Researcher: The target is a response regulatory domain-containing protein from Sphingomonadales: MSCDYDGRGADGVMADSKGREREGMAEGKSILVVEDEAMIGMMLEDYLETLGYRLHGIAMSVDDACDQARQGGFDAALIDCNLQGEKSWPVADILAERGVPFVFATGGMADDLPQQHASRPTLAKPFTIGAVERALGKVLAAG

The starting design is an 86-residue minibinder: SFRERVRRAKAELVGLHKRYLEAAKKVDDNPLARELFYVKLEAFRALKEIEEGEEPDEEKLERLRELIAQIREMVEEFREEVRRAQ

Here is the predicted structure of the unmutated complex.
Amino acid sequence: MSCDYDGRGADGVMADSKGREREGMAEGKSILVVEDEAMIGMMLEDYLETLGYRLHGIAMSVDDACDQARQGGFDAALIDCNLQGEKSWPVADILAERGVPFVFATGGMADDLPQQHASRPTLAKPFTIGAVERALGKVLAAG
Amino acid sequence: SFRERVRRAKAELVGLHKRYLEAAKKVDDNPLARELFYVKLEAFRALKEIEEGEEPDEEKLERLRELIAQIREMVEEFREEVRRAQ
Repeated sequence: MSCDYDGRGADGVMADSKGREREGMAEGKSILVVEDEAMIGMMLEDYLETLGYRLHGIAMSVDDACDQARQGGFDAALIDCNLQGEKSWPVADILAERGVPFVFATGGMADDLPQQHASRPTLAKPFTIGAVERALGKVLAAG
Repeated sequence: SFRERVRRAKAELVGLHKRYLEAAKKVDDNPLARELFYVKLEAFRALKEIEEGEEPDEEKLERLRELIAQIREMVEEFREEVRRAQ
């Protein structure tokens, strides 16, 4: 974990006091965004930056997202369920296999997730920054 | 020039978006925040189309300006709503 401004080590989780340390957990964490609309991806990048995350990258197709999921190098992912008419289930399968936490972004509530991902957290469009914060915070804290 | 006007519009849109984000990180869920998502998305789409176009598109720039004015009012309303909730 990268240090914060006061020189604390990579231990935001170890200092389990509520508030600032939990907000500091976003600091230095990198997020892969899987989203096929460039402008939504850009808005998510700005949300992530505001929350203290770093953007790993934006994958706009299932093939690219699978490649990036196989390469790794990020701490969590926010993945749209639909990419250019294709389901992102193969991306989710790779992330799950590698133990990388992720949140599905959906166009509606309780989308028809495949059974192996039925319990994954979801985030409904339209996004609010607070909803993004909660979703990512939960999956990163559980890991 | 047209490109200068586009740059000014972009700067205002980005500034309003950032002003919104600073207030919004204190709020979990809010109907105005959800509505703003779509209005901002439409504005950013219009801006991208203008920037990618080969010819000046005055009609689309006027639409972008209208969206920015709407966003300006909504962001101020949102910020006041957040203040009242404190």

What does the site look like?

Modeller: All the structures and outcomes here are computed, and none is measured in a laboratory. The target offers a greasy helical patch of M39, I40, M42 and M43, with P126 in a nearby loop. Around it lie E37, D46, Y47, T50, K125, T128, I129 and R134. The binder meets this surface with its first two helices and the loop between them.

Researcher: The first step is D29S, in that binder loop, where the aspartate only grazes target T128. What happens?

Modeller: It underperforms the start in silico by a wide margin. Serine grazes T128 too, so the contacts don't explain the loss.

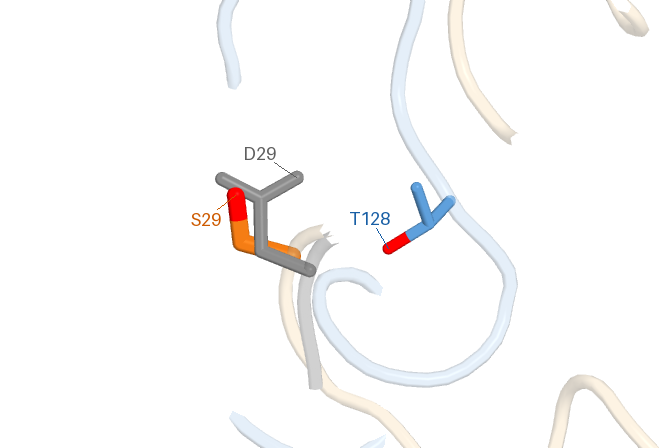
D29S beside target T128, with the old side chain gray, the new one orange and target residues blue. In every panel, a dashed line is a polar contact in that particular model; a bond that most other predictions lack is treated as absent in the text.

Researcher: And F44L? That phenylalanine in the binder's second helix rests on target M39 and M42.

Modeller: This underperforms heavily. Leucine touches M43 instead, and probably lacks the reach and broad face to cover the original methionines.

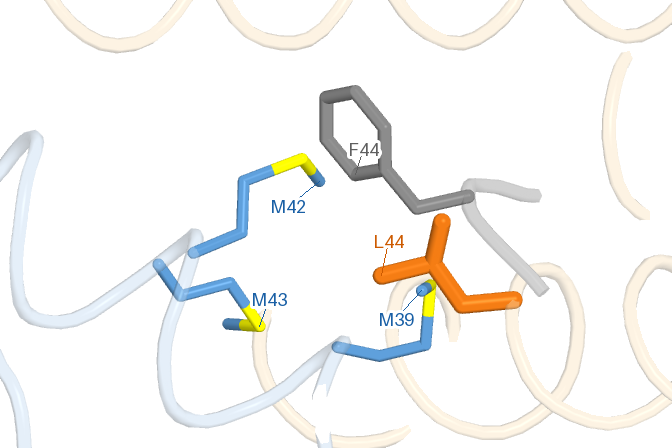
F44L with target M39, M42 and M43.

Researcher: What about K25F, in the first helix, where the lysine lies against target T50?

Modeller: It underperforms. The ring only brushes T50 and E133, and the binder shifts, taking its R45 and K48 off target M39. A rigid, uncharged ring may suit this polar rim poorly.

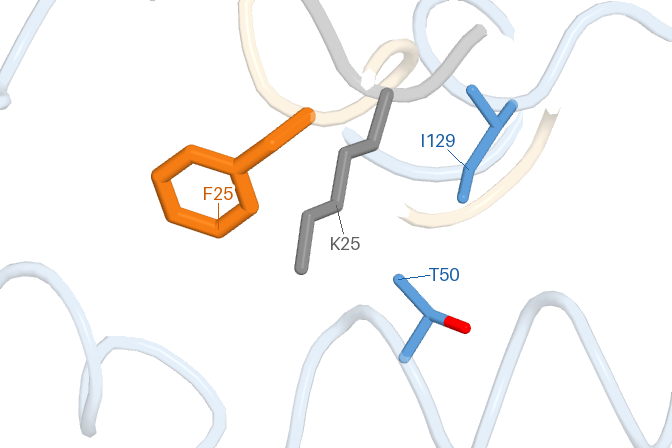
K25F with target T50 and I129.

Researcher: Next, V27F with F37M. Binder V27, in the loop, skims target G130, while F37 in the second helix sits against I40, M43, P126 and F127.

Modeller: The pair underperforms badly, with no reliable placement on the target. Losing a ring that spans helix and loop could be costly, but so could the added bulk at 27.

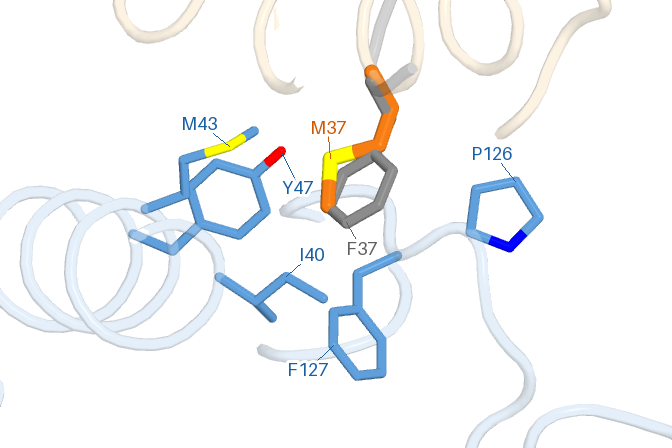
F37M, laid onto the earlier pose, with target I40, M43, Y47, P126 and F127.

Researcher: Suppose K25F comes with F37L, changing the T50 contact and that same ring?

Modeller: It underperforms greatly, and the binding mode is uncertain. K25F alone does less harm, which suggests leucine is a poor substitute for the ring at 37.

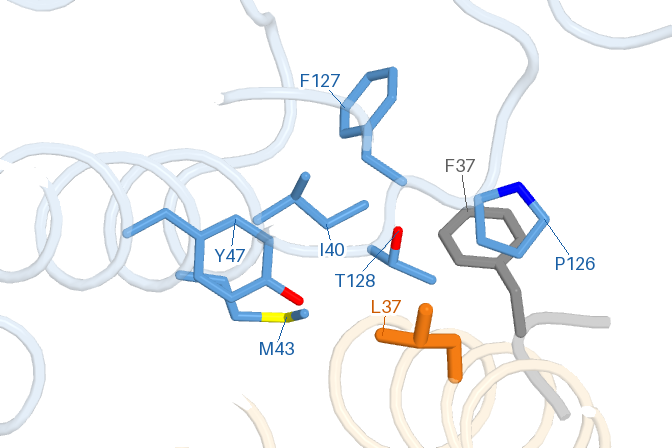
F37L with target I40, M43, Y47, P126, F127 and T128.

Researcher: How about K40I and E76R? Binder K40, in the second helix, leans on target M43. E76, in the third, makes no lasting contact.

Modeller: Together they fall far short in silico. No dependable complex emerges, so neither mutation can be singled out.

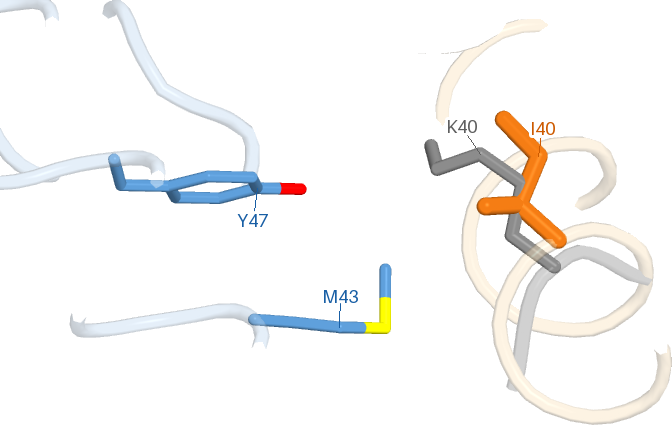
K40I with target M43 and Y47.

Researcher: What does K25R do in place of the lysine against T50?

Modeller: It outperforms the start and becomes the best design so far. Arginine lies against target L51 and E133, forms a salt bridge with E133 and makes a hydrogen bond involving the backbone with R134. The binder resettles: its L21 meets I129 and its A24 gains backbone hydrogen bonds with T128 and G130, though some methionine contacts go. Arginine's reach and broad charged tip probably secure this rim better.

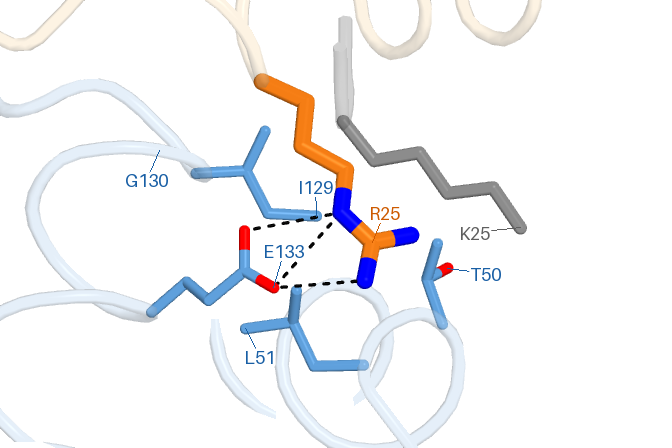
K25R with target T50, L51, I129, G130 and E133.

Researcher: From there, take R25K with D28N. R25 has those new contacts, and loop residue D28 has a backbone hydrogen bond with target T128, touches A131 and pairs with R134.

Modeller: The result underperforms the K25R design. Lysine returns to T50, asparagine keeps just a hydrogen bond to R134, and the binder moves, losing the A24 bonds. The lost charge pairing at either position could be responsible.

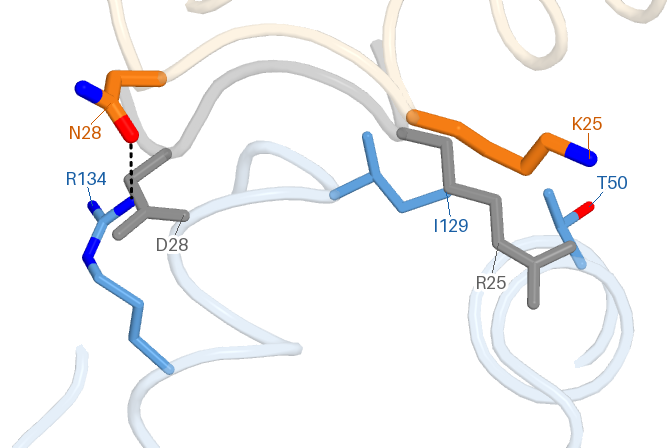
R25K and D28N with target T50, I129 and R134, the old binder laid onto the new pose.

Researcher: And L21V with L41F? Binder L21, in the first helix, touches target Y47 and I129. L41, in the second, touches M39, I40 and M43.

Modeller: They underperform severely, leaving no trustworthy pose. Valine may be too short or phenylalanine too bulky, and this step can't separate the two.

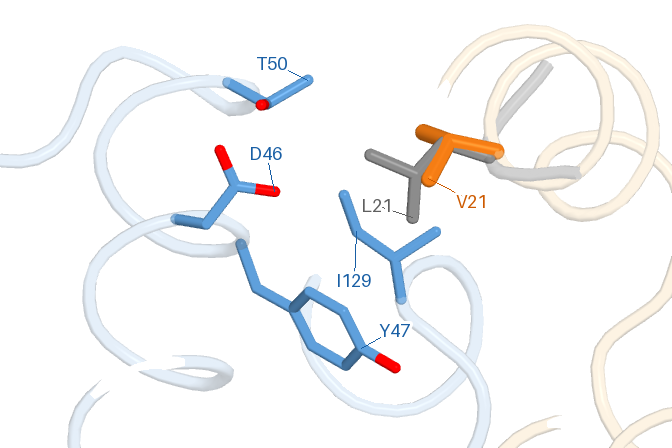
L21V, laid onto the earlier pose, with target D46, Y47, T50 and I129.

Researcher: Now D28E with A33G. D28 holds T128 and R134, and binder A33, in the second helix, is just within reach of T128.

Modeller: This variant underperforms by a lot. Glutamate keeps the R134 salt bridge but not the T128 bond, and the A24 bonds vanish too. Glycine only skims target F127 and T128. The longer acid may displace the loop, or glycine may loosen the helix.

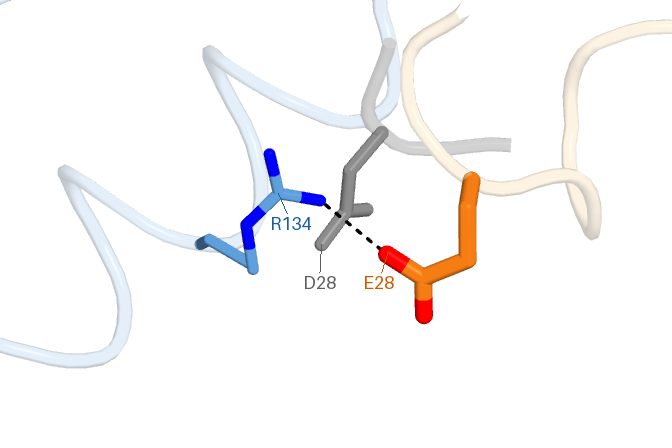
D28E with target R134, the old binder laid onto the new pose.

Researcher: What of D28K with R34L? That reverses the charge facing R134 and replaces a second-helix arginine resting on target P126.

Modeller: It underperforms. Lysine keeps the T128 bond and finds I129, G130 and a salt bridge with E133, while leucine spreads over P126, F127 and T128. Those gains apparently don't repay the loss of the R134 pairing, the A24 bonds and L21's contact with I129.

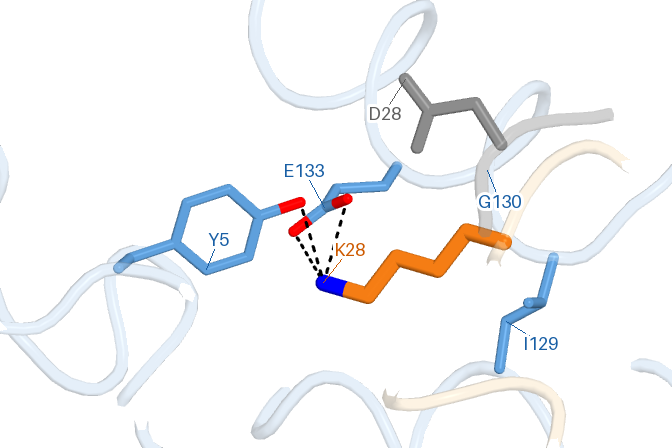
D28K with target Y5, I129, G130 and E133, the old binder laid onto the new pose.

Researcher: Then K40Q with R45K, both in the second helix. K40 by now only brushes target M43 and Y47, and R45 lies on M39.

Modeller: The pair outperforms the best design so far by a wide margin in silico, and both are kept. The new residues do little directly, Q40 grazing M39 and K45 grazing E37. But the binder repositions: H17 in its first helix leaves D46 to sit on M39 and M42, hydrogen bonding to the M39 backbone, and R25 now pairs with D46. L21 loses Y47 and I129. The gain may come from this new seating, with neither mutation isolated.

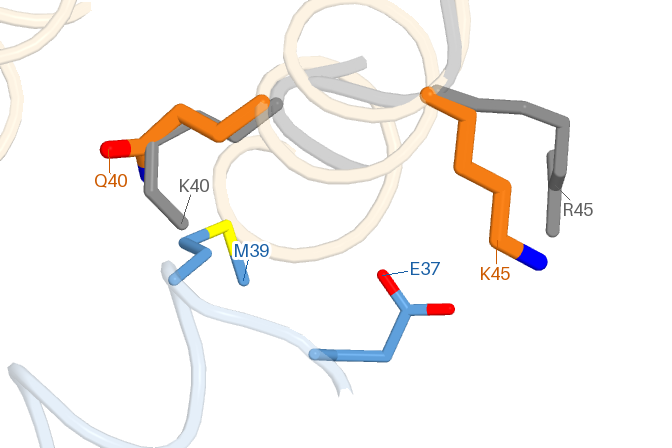
R45K and K40Q with target E37 and M39, the old binder laid onto the new pose.

Researcher: What follows from D29E with Q40L? The old residues lightly touch target T128 and M39, respectively.

Modeller: They underperform the new best considerably. Neither replacement stays in touch with the target, and the binder moves, pulling H17 off M39 and M42. Undoing that seating is a plausible cause.

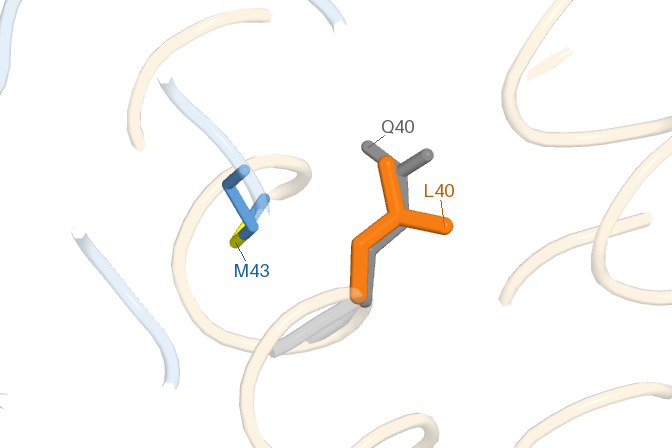
Q40L with target M43, the old binder laid onto the new pose.

Researcher: And R25M with F44Y? R25 pairs with target D46 and lies along Y47, T50 and I129, while F44 covers M39 and M42.

Modeller: That underperforms drastically, with no credible docked arrangement. Methionine cannot form the salt bridge, and tyrosine brings a hydroxyl to a greasy patch. Either might be enough.

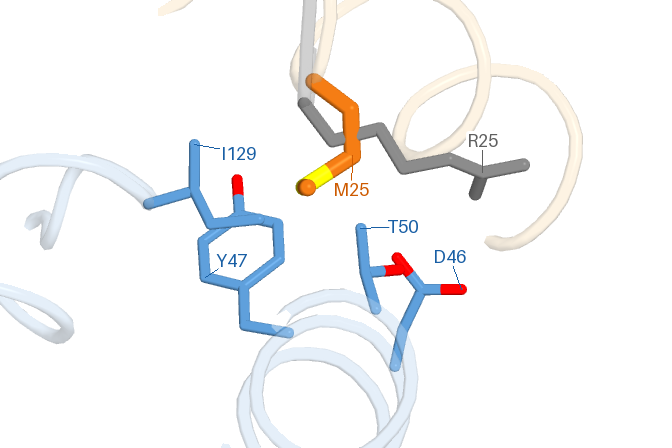
R25M, laid onto the earlier pose, with target D46, Y47, T50 and I129.

Researcher: How does H17T with R25Y fare? H17 has its M39 and M42 contacts, and R25 its D46 pairing.

Modeller: It underperforms. Threonine keeps only M42 and tyrosine only I129. Both positions give up polar bonds and surface contact, so both may contribute.

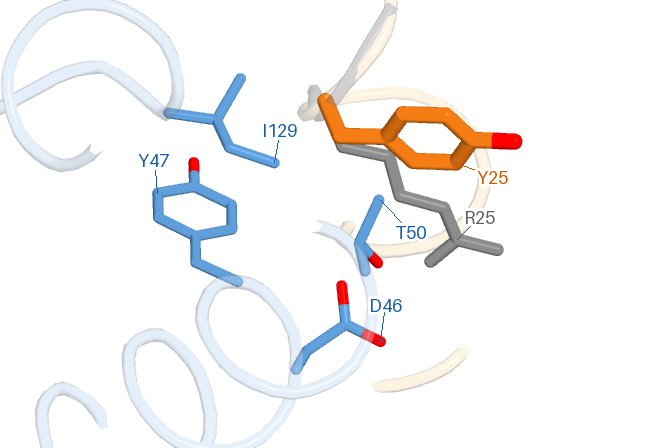
R25Y with target D46, Y47, T50 and I129.

Researcher: What about F2Y, at the start of the first helix, with no regular contact to the target?

Modeller: It underperforms sharply. Tyrosine stays clear of the target too, yet the binder shifts, H17 returning to D46 and R25 to E133. Local contacts don't explain this, though it hints that the seating is easily upset.

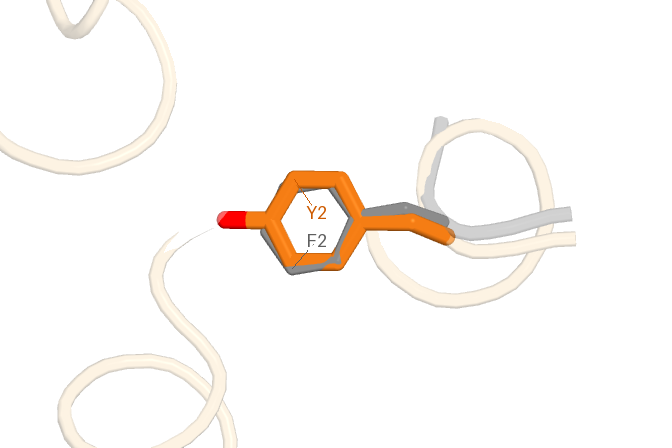
F2Y, the old binder laid onto the new pose, with no target residue close enough to draw.

Researcher: Take D29E with Q40V, replacing the residues that graze T128 and M39.

Modeller: In silico it underperforms by a large amount. Valine reaches target M43 and E29 makes no lasting contact, while H17 slides from M39 and M42 to M43 and D46. The changed seating may be the cost. Since D29E accompanies both greasy replacements of Q40, I can't blame position 40 alone.

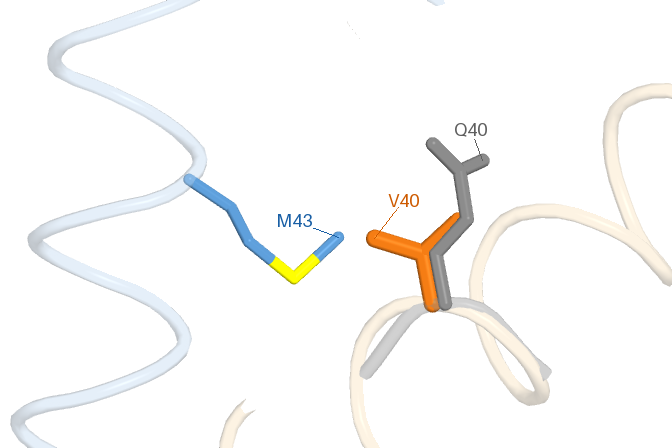
Q40V with target M43, the old binder laid onto the new pose.

Researcher: And A24V with F37M? Binder A24, in the first helix, skims target Y47. F37 now covers M39, I40, M43 and P126.

Modeller: The combination underperforms greatly. Valine makes fuller contact with Y47, but methionine retains only M43 and P126. That fits a need for the ring, although crowding at 24 remains possible.

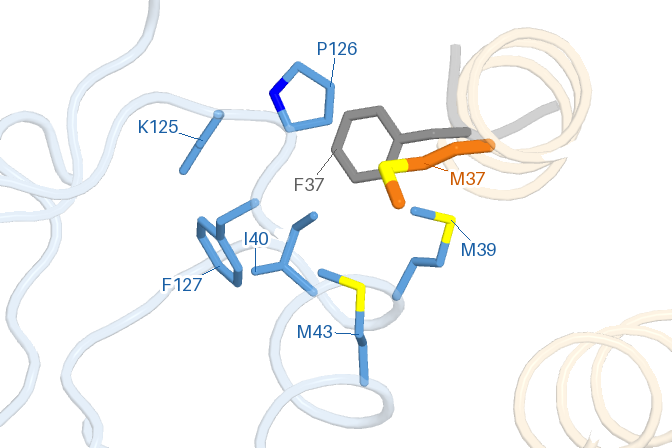
F37M with target M39, I40, M43, K125, P126 and F127.

Researcher: What about H17L with L41R? H17 sits on target M39 and M42 with its hydrogen bond to the backbone, and L41 touches M39.

Modeller: This outperforms the best design so far, and both are kept. Leucine gives up the hydrogen bond but stays on both methionines, whose greasy surface should suit it. Arginine still lies on M39 and adds a salt bridge with target E37, despite the like charge of K125 nearby. Binder L21 also regains Y47. Either mutation could supply the gain.

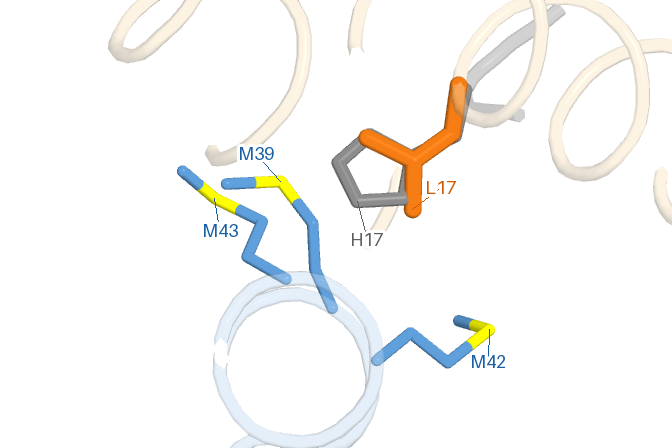
H17L with target M39, M42 and M43.

Researcher: Which design is best overall?

Modeller: That one, carrying H17L, K25R, K40Q, L41R and R45K. It far outperforms the start in silico, with a confidently predicted interface: SFRERVRRAKAELVGLLKRYLEAARKVDDNPLARELFYVQREAFKALKEIEEGEEPDEEKLERLRELIAQIREMVEEFREEVRRAQ

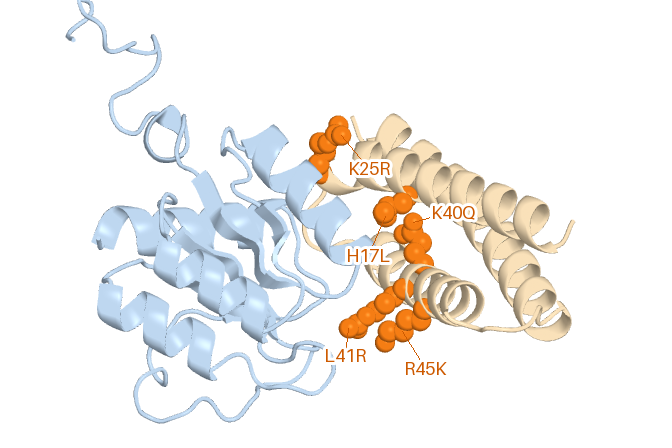
The final complex, target pale blue and binder pale orange, with side chains that differ from the start as orange spheres.

Researcher: So what does this target want from a binder?

Modeller: The predictions favor a greasy center with charged partners around it. Binder F37 spans target M39, I40, M43 and P126, while F44 and L17 cover M39 and M42. L21 lies along M43, D46 and Y47, and R34 and Y38 flank P126. At the rim, arginine at 25 pairs with D46, arginine at 41 pairs with E37, and D28 hydrogen bonds to T128. Glutamine at 40 and lysine at 45 are favored as a pair, apparently for how they let the binder sit.

The predictions disfavor giving up the phenylalanines at 37 and 44 or putting an uncharged residue at 25, and every variant that changes D28 or D29 underperforms, though many of these changes come paired with others. Added contacts alone don't ensure stronger predicted binding, and even a position away from the interface, such as F2, may not be free to change.